Q: The target is a MerR family transcriptional regulator, with this sequence: MAMTTPTITRYTIGEASRRSGFSMDTLRYYEKIGLLVDVDRSSTGHRCFTDEDLGWLGTLKCLRDTGMPVADMLAFAELTRAGDHTIPQRVALLESHHARVSEHIADLRTKHDGIAAKIAWYRGVLDG

The starting antibody Fv, numbered sequentially along each chain, is: VH: EVTLKESGPALVKPTQTLTLTCTFSGFSVSSSEMRFGWIRQPPGKALEWLANIIGEDLKLYNPSLKNRLTISKDTSKNQVVLTMTNMDPVDTATYYCAREGSGGFSVWGQGTMVTVSS VL: DIQMTQSPSSLSASVGDRVTITCLASEDIDNELAWYQQKPGKAPKLLIYAADNLESGVPSRFSGSGSGTDYTLTISSLQPEDFATYYCQQAFERPYTFGGGTKVEIK

Co-folded model of the target and the binder:
């Protein structure tokens, strides 16, 4: 029906690394520990990542870059695989993490304001 | 500031169920950020993690003790409760409650010594 | 489960000494490591989280380093209040596990 039938796009581990922002060693490790599961293999044994895998890696990247510990990312992944009955537990985990990120943002805002005050002080010295 | 205090029996007989209560002051237990845990330390030995509670619904247990542990939160009393069934003399330890912070247990109670003997 | 091996189990040092304590994980723990100080009869106190982040209120003479499986706590100039037992803890994978401890004693 479509003018071009979409093929399942396959990414090498190097391409997945570039697109996700994780190093290749991190991707191998995430597969080993169960953050990333069911990664396909080519006929020559090389990892083949899908768009779904990249979407999931995008979620993991957001969580990790905002400071979620790997232990909590593992818990989140296991809950996600266990099915919809675990949605309340996933919400609890994400709410806890979101609150921690909110605290970090508030702290950075305070420090940003402190820098602005310092700039104003030095500008006053220059005008004097 | 923030304090945690464990309470419960000092002496428990083998096979009995231990119930420990951790009472918080200095902030609300109902905060979704708050992560609470229980850790024990046998006399002269290393620390052992027992359980965490995150929010009200996410309860995580040490797999070696999973069938014996229950953790819960009582928001109205500002408390976290640990229940451990089928106590044995090897469970003799100081039991700590703690708040898990930015990658570690940042605030600890003073601990409560529990002795299991007949 | 991830095993944490601390060394040495004890050491003797003088005030002003540089002290180094090592923690070895049985698997790569991706810098998810905490260090605690415990004095006799007291609860542990968090010093370092995520391998090298100093907890608020902890003196700057304490530092953490390492990666992968090998981690180190360093006290650059030992003070009288630093005589205690030190524990590492991995926070990478549940169950969280602790090292056996390093007792730092006055010489």
């Amino acid at each position: 029906m479509a003018m071009t039938t979409p093929t399942i796009t396959r990414y090498t581990i190097g391409e997945a690394s570039r697109r996700s922002g994780f190093s290749m060693d991190t991707l191998r490790y995430y597969e080993k520990i169960g953050l990333l599961v069911d990664v396909d293999r080519s006929s020559t044994g090389h990892r083949c990542f899908t768009d779904e895998d990249l979407g999931w890696l995008g979620t993991l990247k957001c969580l990790r870059d905002t400071g979620m510990p790997v232990a909590d990312m593992l818990a989140f992944a296991e809950l996600t695989r266990a099915g919809d009955h675990t949605i309340p537990q996933r919400v609890a985990l994400l709410e806890s993490h979101h609150a921690r990120v909110s605290e970090h943002i508030a702290d950075l805002r305070t420090k940003h304001d402190g820098i602005a005050a310092k700039i104003a002080w030095y500008r006053g010295v220059l005008d004097g | 500031e923030v304090t945690l205090k464990e309470s419960g029996p000092a002496l428990v007989k083998p096979t009995q169920t231990l119930t420990l209560t951790c009472t918080f002051s200095g902030f609300s237990v109902s905060s979704s950020e708050m992560r609470f845990g229980w850790i024990r330390q046998p006399p002269g030995k290393a620390l052992e993690w027992l359980a965490n509670i995150i929010g009200e619904d996410l309860k995580l247990y040490n797999p070696s003790l999973k069938n014996r542990l229950t953790i819960s939160k009582d928001t109205s009393k500002n408390q976290v409760v640990l229940t451990m069934t089928n106590m044995d003399p090897v469970d003799t330890a100081t039991y700590y409650c703690a708040r898990e912070g930015s990658g570690g247990f940042s605030v600890w109670g003073q601990g409560t010594m529990v002795t299991v003997s007949s | 489960d991830i095993q944490m091996t601390q060394s040495p189990s004890s050491l003797s040092a003088s005030v002003g000494d540089r002290v180094t304590i090592t923690c070895l994980a049985s698997e790569d723990i991706d810098n998810e490591l905490a260090w605690y100080q415990q004095k006799p009869g007291k609860a542990p106190k968090l010093l370092i989280y995520a391998a090298d982040n100093l907890e608020s209120g902890v003196p700057s003479r304490f530092s953490g380093s390492g990666s992968g499986t090998d981690y180190t706590l360093t006290i650059s100039s030992l003070q009288p209040e630093d005589f205690a037992t030190y524990y590492c803890q991995q926070a990478f994978e549940r169950p969280y596990t602790f090292g056996g401890g390093t007792k730092v004693e006055i010489k």

A: Every structure and binding effect discussed here is computed, not measured.

Q: In the first round, is heavy-chain Arg35Lys with Gly103Leu worth synthesizing if my goal is tighter binding?

A: Yes, it is predicted to bind better, and both swaps carry forward. In CDR-H1, Arg35 forms a salt bridge with target Asp72 and a hydrogen bond to Ser96, but also lies against the target's positive Arg100. Lysine keeps only the salt bridge, which may relieve repulsion. Heavy-chain Leu103, in CDR-H3, makes no lasting contact, while heavy-chain Leu58 gains one with target Leu79. Neither swap can take sole credit.

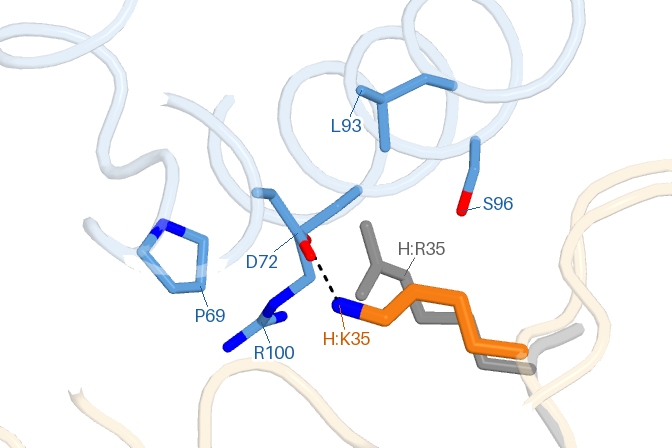
Heavy-chain Arg35Lys, with the old side chain gray, the new one orange, and target residues including Asp72, Ser96 and Arg100 blue. Here and below, any dashes link polar atoms that lie close in one sampled model; the text follows the consensus of the predictions, so the two can differ.

Q: Would heavy-chain Lys35Arg with Ser102Ile tighten or loosen the grip on the target?

A: Loosen it greatly, by prediction. Arginine returns to the position where it sat near target Arg100, and isoleucine removes the CDR-H3 hydroxyl of Ser102, which hydrogen-bonds to that same residue. Either could hurt, but the variant has no reliable bound structure to check.

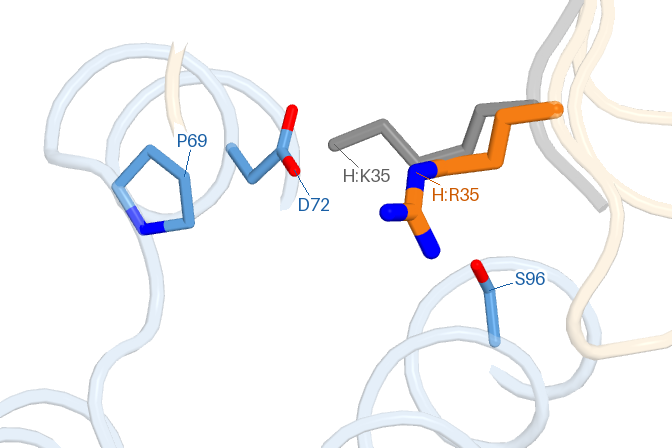
Heavy-chain Lys35Arg overlaid on the earlier pose, near target Pro69, Asp72 and Ser96.

Q: What are heavy-chain Lys35Asn and Ser102Asp likely to do to binding?

A: Diminish it sharply, the prediction says. Aspartate might seem a natural partner for target Arg100, but neutral asparagine gives up the salt bridge to target Asp72. With no dependable pose, the new contacts are unknown.

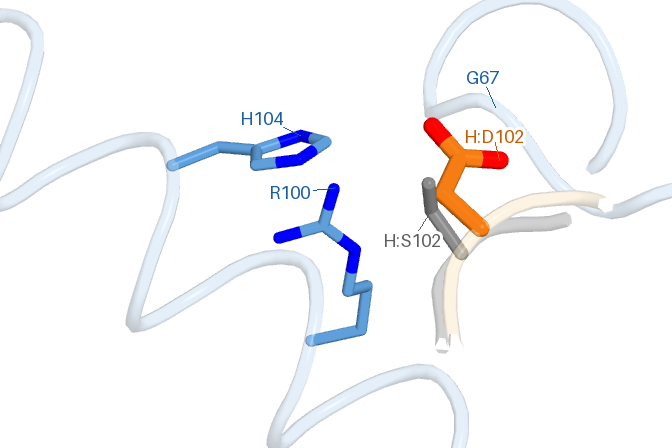
Heavy-chain Ser102Asp overlaid on the earlier pose, near target Arg100 and His104.

Q: Is heavy-chain Gly55Ala and Leu58Asp with light-chain Arg94Ala worth making?

A: No, predicted binding is far worse, and no clear pose emerges. In CDR-H2, Gly55 only grazes target Ala92, but Leu58 rests against target Leu79, Gln89 and Leu93, a largely greasy patch that probably suits aspartate poorly. In CDR-L3, alanine cannot replace Arg94's salt bridge to target Asp72 or its hydrogen bond to the Ala71 backbone.

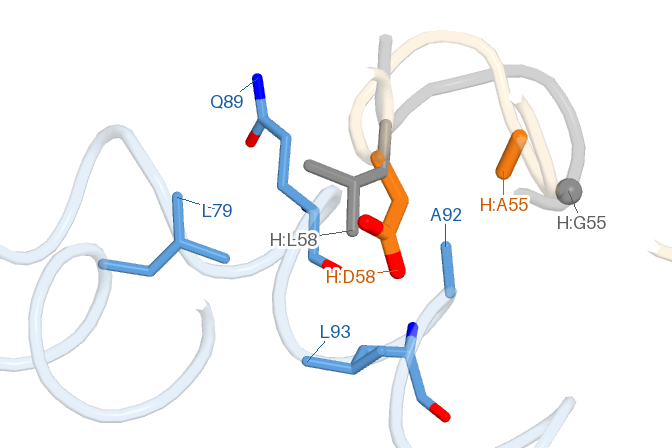
Heavy-chain Leu58Asp and Gly55Ala overlaid on the earlier pose, near target Leu79, Ala92 and Leu93.

Q: Would light-chain Asp30Leu with Glu32Arg tighten or loosen the grip?

A: It is expected to loosen it greatly. In CDR-L1, Asp30 pairs with target Arg64, and Glu32 lies against target Pro69 and Val70. Removing two acids and adding a positive charge near that arginine plausibly causes repulsion, though the variant's placement is too uncertain to tell.

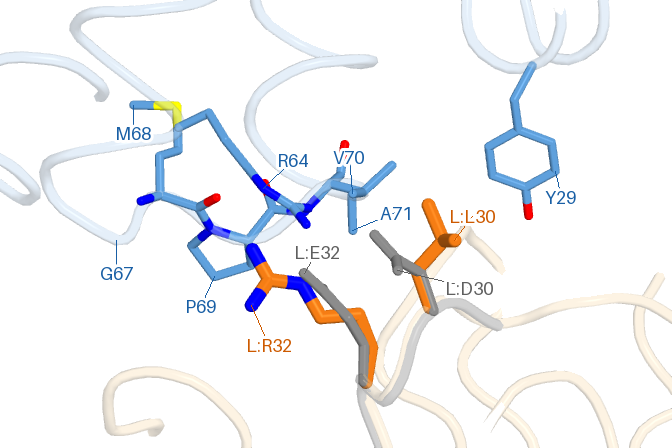
Light-chain Glu32Arg and Asp30Leu overlaid on the earlier pose, near target Tyr29, Arg64 and Val70.

Q: What about heavy-chain Lys35Trp, Leu58Asn and Ser102Asp together?

A: They diminish predicted binding severely, leaving no convincing pose. Bulky tryptophan removes the charge facing target Asp72, asparagine puts a polar group by target Leu79 and Leu93, and aspartate replaces the serine bonded to target Arg100. Their separate costs are unknown.

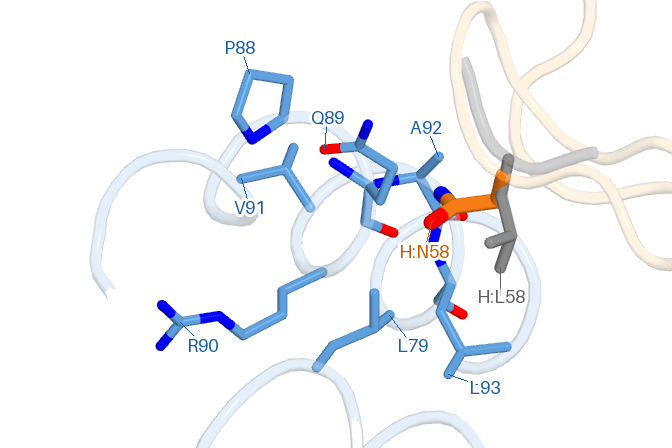
Heavy-chain Leu58Asn overlaid on the earlier pose, near target Leu79, Gln89 and Leu93.

Q: Is heavy-chain Glu33Asp with light-chain Tyr96Ala worth synthesizing?

A: No, it is predicted to bind far worse. Asp33 in CDR-H1 keeps the backbone hydrogen bond to target Ser96 and the contact with Ala99, but brings its charge close to target Glu95. Light-chain Tyr96 only brushes target Ala71 and Asp72, and alanine makes no stable contact. Repulsion may contribute, as may losing a ring that could support the loops.

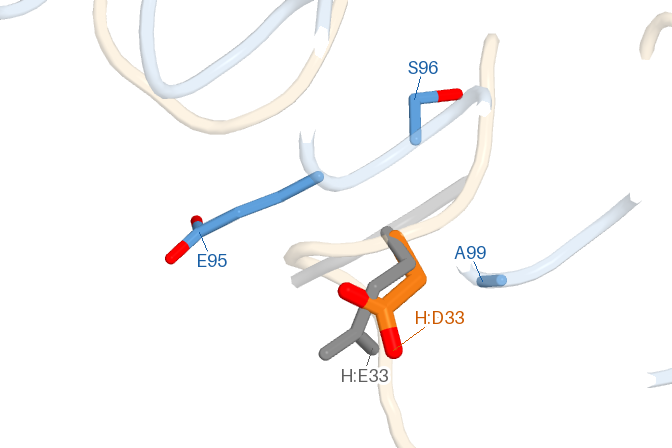
Heavy-chain Glu33Asp beside target Glu95, Ser96 and Ala99.

Q: Would light-chain Phe92Val with Glu93Leu tighten or loosen the grip?

A: Tighten it, by prediction, so this becomes the best design so far. In CDR-L3, Val92 loses the ring's contacts with target Tyr29 and Ile33 but keeps Val70 and the backbone-to-backbone hydrogen bond with Ala71. Light-chain Leu93 settles against target Leu74, which glutamate hardly reaches, suggesting a better hydrophobic match. Light-chain Asp30 also gains contact with target Tyr29, while light-chain Glu32 loses target Pro69.

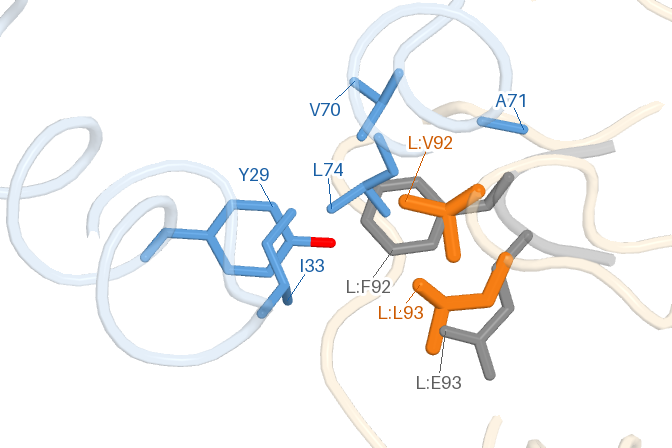
Light-chain Phe92Val and Glu93Leu beside target Tyr29, Ile33, Val70 and Leu74.

Q: What is heavy-chain Glu33Met with light-chain Arg94Lys and Tyr96Phe likely to do?

A: Diminish binding, as modelled. The methionine and phenylalanine keep their predecessors' contacts, but lysine, though still positive, loses arginine's bonds to target Ala71 and Asp72. Light-chain Val92 also loses its backbone bond, and light-chain Leu93 leaves target Leu74. A new backbone bond from heavy-chain Gly101 to target Arg100 apparently cannot compensate.

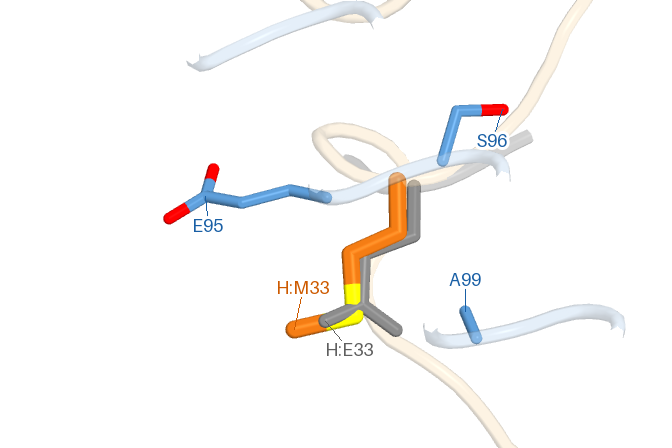
Heavy-chain Glu33Met beside target Glu95, Ser96 and Ala99.

Q: Is heavy-chain Val29Ser and Glu33Leu with light-chain Asp30Leu worth making?

A: Yes, predicted binding improves, and all three swaps carry forward. Heavy-chain Leu33 keeps the contacts with target Ser96 and Ala99 while removing an acid near target Glu95, which may help. Heavy-chain Ser29 loses valine's contact with target Glu103, and light-chain Leu30 stays against target Tyr29 but gives up the Arg64 salt bridge.

Nearby, light-chain Glu32 regains target Pro69, light-chain Arg94 nestles against target Ala71, and light-chain Leu93 shifts from target Leu74 to Ile33, while light-chain Asp28 stops leaning on target Tyr29. This mixed picture offers no single explanation.

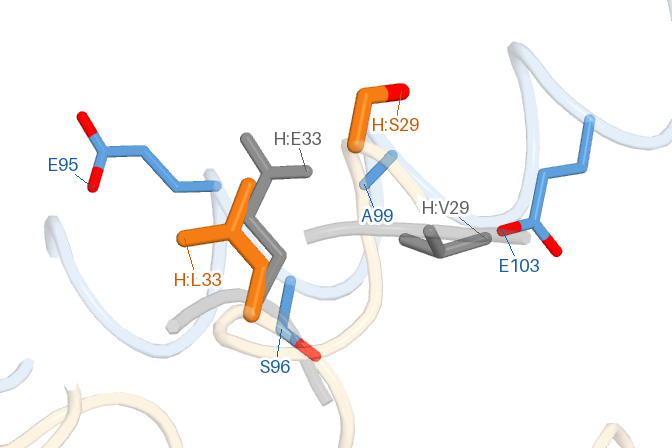
Heavy-chain Glu33Leu and Val29Ser beside target Glu95, Ser96, Ala99 and Glu103.

Q: Would light-chain Leu30Ile with Arg94Ser tighten or loosen the grip?

A: Loosen it, the modelling suggests. Isoleucine keeps target Tyr29 and adds Val70, but serine loses arginine's hold on target Ala71 and Asp72. That aspartate now has the negative heavy-chain Glu100 close by, and light-chain Val92 again loses its backbone bond. The missing arginine seems the likelier cause.

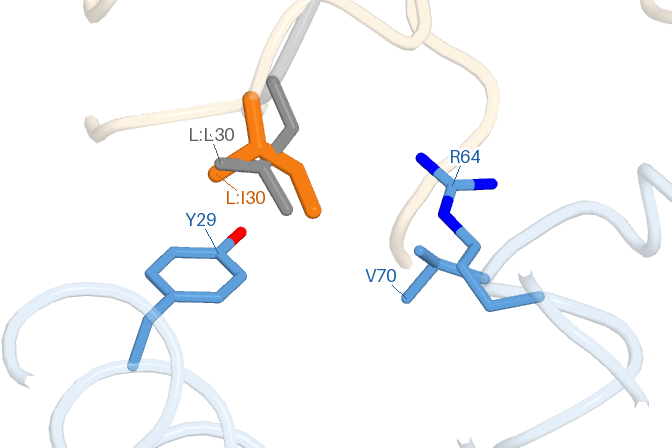
Light-chain Leu30Ile beside target Tyr29, Arg64 and Val70.

Q: What is heavy-chain Leu58Glu with light-chain Glu27Arg likely to do to binding?

A: It is predicted to diminish it. Heavy-chain Glu58 still meets target Gln89 and Leu93 but loses Leu79. In CDR-L1, Glu27 only skims target Tyr29 and Lys32, and arginine puts a like charge beside that lysine. Both lost packing and repulsion could contribute.

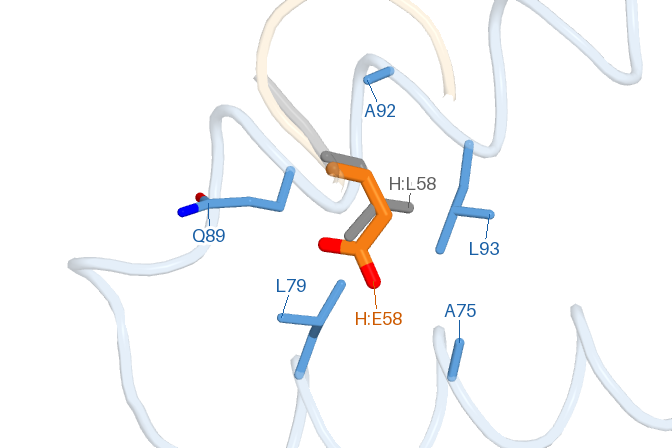
Heavy-chain Leu58Glu beside target Leu79, Gln89 and Leu93.

Q: Is heavy-chain Ser30Tyr with Lys35Asn worth synthesizing?

A: No, it is expected to bind worse. In CDR-H1, tyrosine trades serine's hydrogen bond to target Glu103 for packing against target Ala99 and Glu103. Asparagine scarcely reaches target Asp72, so the salt bridge goes too. The added packing apparently does not repay those two polar bonds.

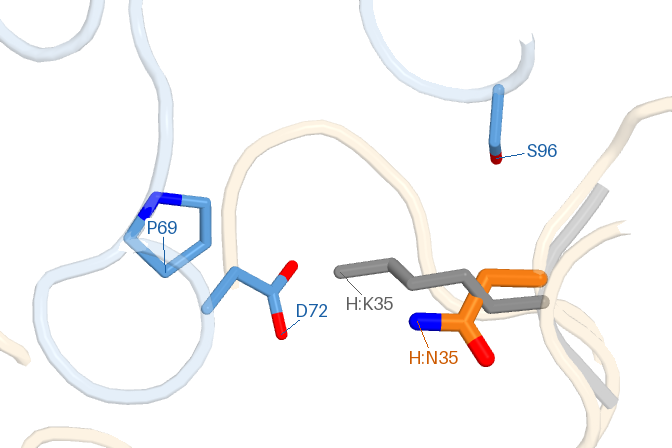
Heavy-chain Lys35Asn beside target Pro69, Asp72 and Ser96.

Q: Would light-chain Glu32Phe with Arg94Gln tighten or loosen the grip?

A: Loosen it drastically, by prediction, with no trustworthy pose. In the best design so far, light-chain Glu32 pairs with target Arg64, touches Pro69 and Val70, and hydrogen-bonds to the Val70 backbone. Phenylalanine cannot supply those polar bonds, and glutamine cannot form the salt bridge with target Asp72, so two likely anchors vanish together.

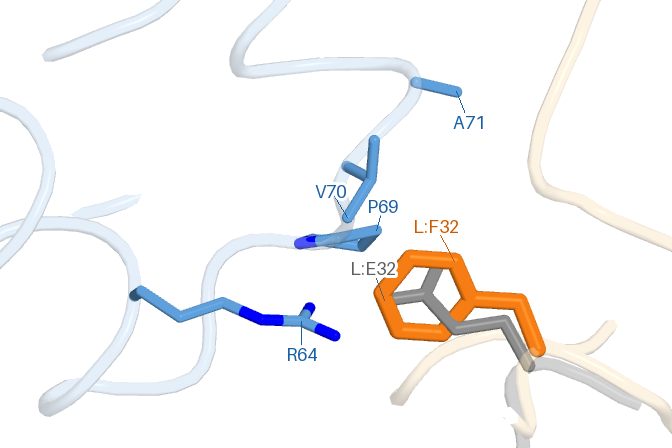
Light-chain Glu32Phe overlaid on the earlier pose, near target Arg64, Pro69 and Val70.

Q: What are heavy-chain Ile54Leu and Leu58His with light-chain Arg94Met likely to do?

A: Greatly diminish predicted binding. Both original CDR-H2 residues lean on target Leu93, and the swaps alter their shape and add polarity. Methionine offers length without arginine's charge for target Asp72. No reliable structure shows which change matters most.

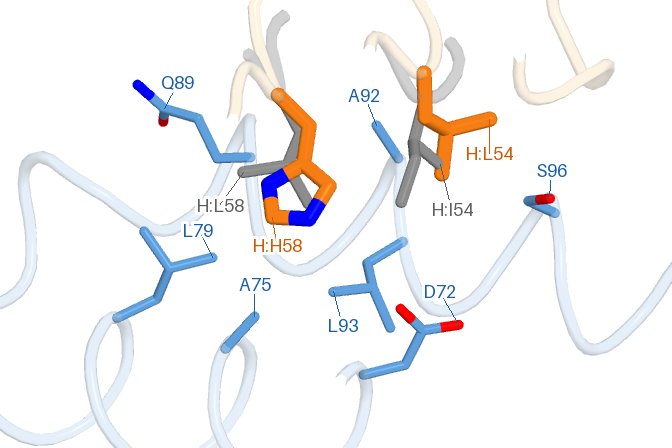
Heavy-chain Leu58His and Ile54Leu beside target Leu79, Gln89 and Leu93.

Q: Is light-chain Leu30Asp with Leu93Ala worth making for tighter binding?

A: Probably not; predicted binding looks about the same, so the best design so far stays. Aspartate restores the salt bridge to target Arg64 and keeps Tyr29, while alanine loses target Ile33. A few packing contacts elsewhere also shift or disappear, and the gains and losses may cancel.

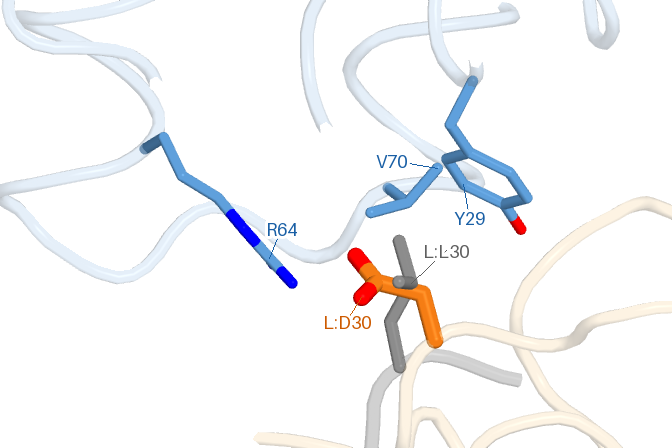
Light-chain Leu30Asp beside target Tyr29, Arg64 and Val70.

Q: Would heavy-chain Ile54Met with light-chain Leu30Ile and Val92Tyr tighten or loosen the grip?

A: Loosen it, as computed. Methionine adds contact with target Ser96, and tyrosine both touches and hydrogen-bonds to target Tyr29. However, light-chain Ile30 loses its packing on that residue, light-chain Asp28 loses its backbone bond to it, and light-chain Leu93 leaves target Ile33. The larger ring may displace its neighbours, but the contacts do not settle this.

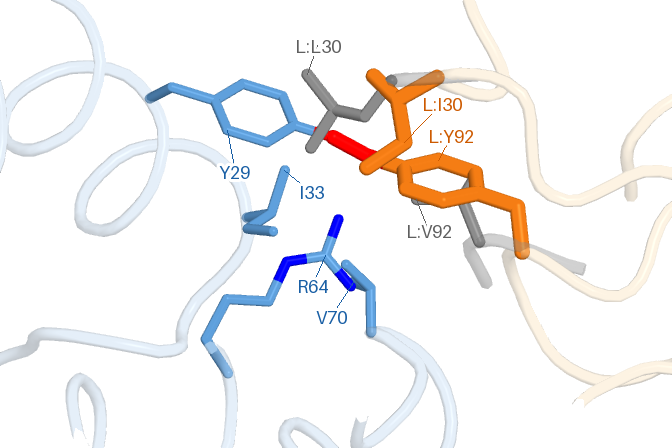
Light-chain Val92Tyr and Leu30Ile beside target Tyr29, Ile33, Arg64 and Val70.

Q: Which design comes out best overall?

A: The one from round ten, predicted to bind far better than the start, with moderate confidence in its interface. It carries heavy-chain Val29Ser, Glu33Leu, Arg35Lys and Gly103Leu, plus light-chain Asp30Leu, Phe92Val and Glu93Leu.

Its sequence is: VH: EVTLKESGPALVKPTQTLTLTCTFSGFSSSSSLMKFGWIRQPPGKALEWLANIIGEDLKLYNPSLKNRLTISKDTSKNQVVLTMTNMDPVDTATYYCAREGSLGFSVWGQGTMVTVSS VL: DIQMTQSPSSLSASVGDRVTITCLASEDILNELAWYQQKPGKAPKLLIYAADNLESGVPSRFSGSGSGTDYTLTISSLQPEDFATYYCQQAVLRPYTFGGGTKVEIK

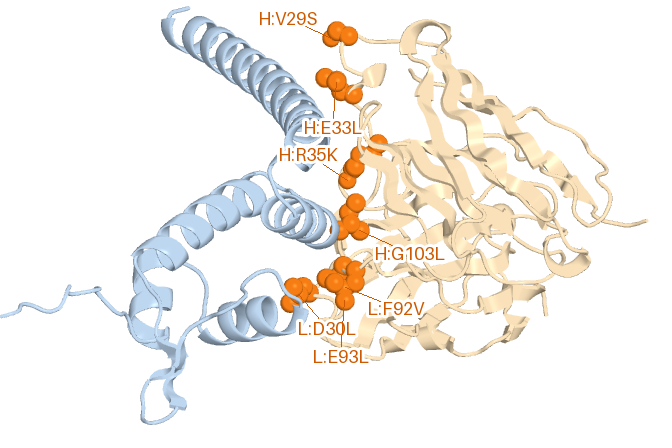
The whole final complex, with the target pale blue, the binder pale orange, and side chains that differ from the start as orange spheres.

Q: What does this target want from a binder?

A: The predictions favor two positive partners for target Asp72: lysine at heavy-chain 35 and arginine at light-chain 94, which also bonds to the target's Ala71 backbone. Every variant replacing either fares worse, although always alongside other swaps. They also favor light-chain Glu32 facing target Arg64, and a small hydrogen-bonding residue, heavy-chain Ser30, facing target Glu103.

Around these, they favor aliphatic side chains: heavy-chain Ile54 and Leu58 on the target's Leu79 and Leu93 patch, heavy-chain Leu33 on target Ala99, and light-chain Val92 and Leu93 on target Val70 and Ile33, with the valine's backbone bond intact. Light-chain 30, against target Tyr29, may accept either leucine or aspartate.

They argue against polar residues at heavy-chain 58 and against like charges near target Lys32, Arg64, Glu95 or Arg100. Because all the swaps come in groups, each single-position preference remains an inference.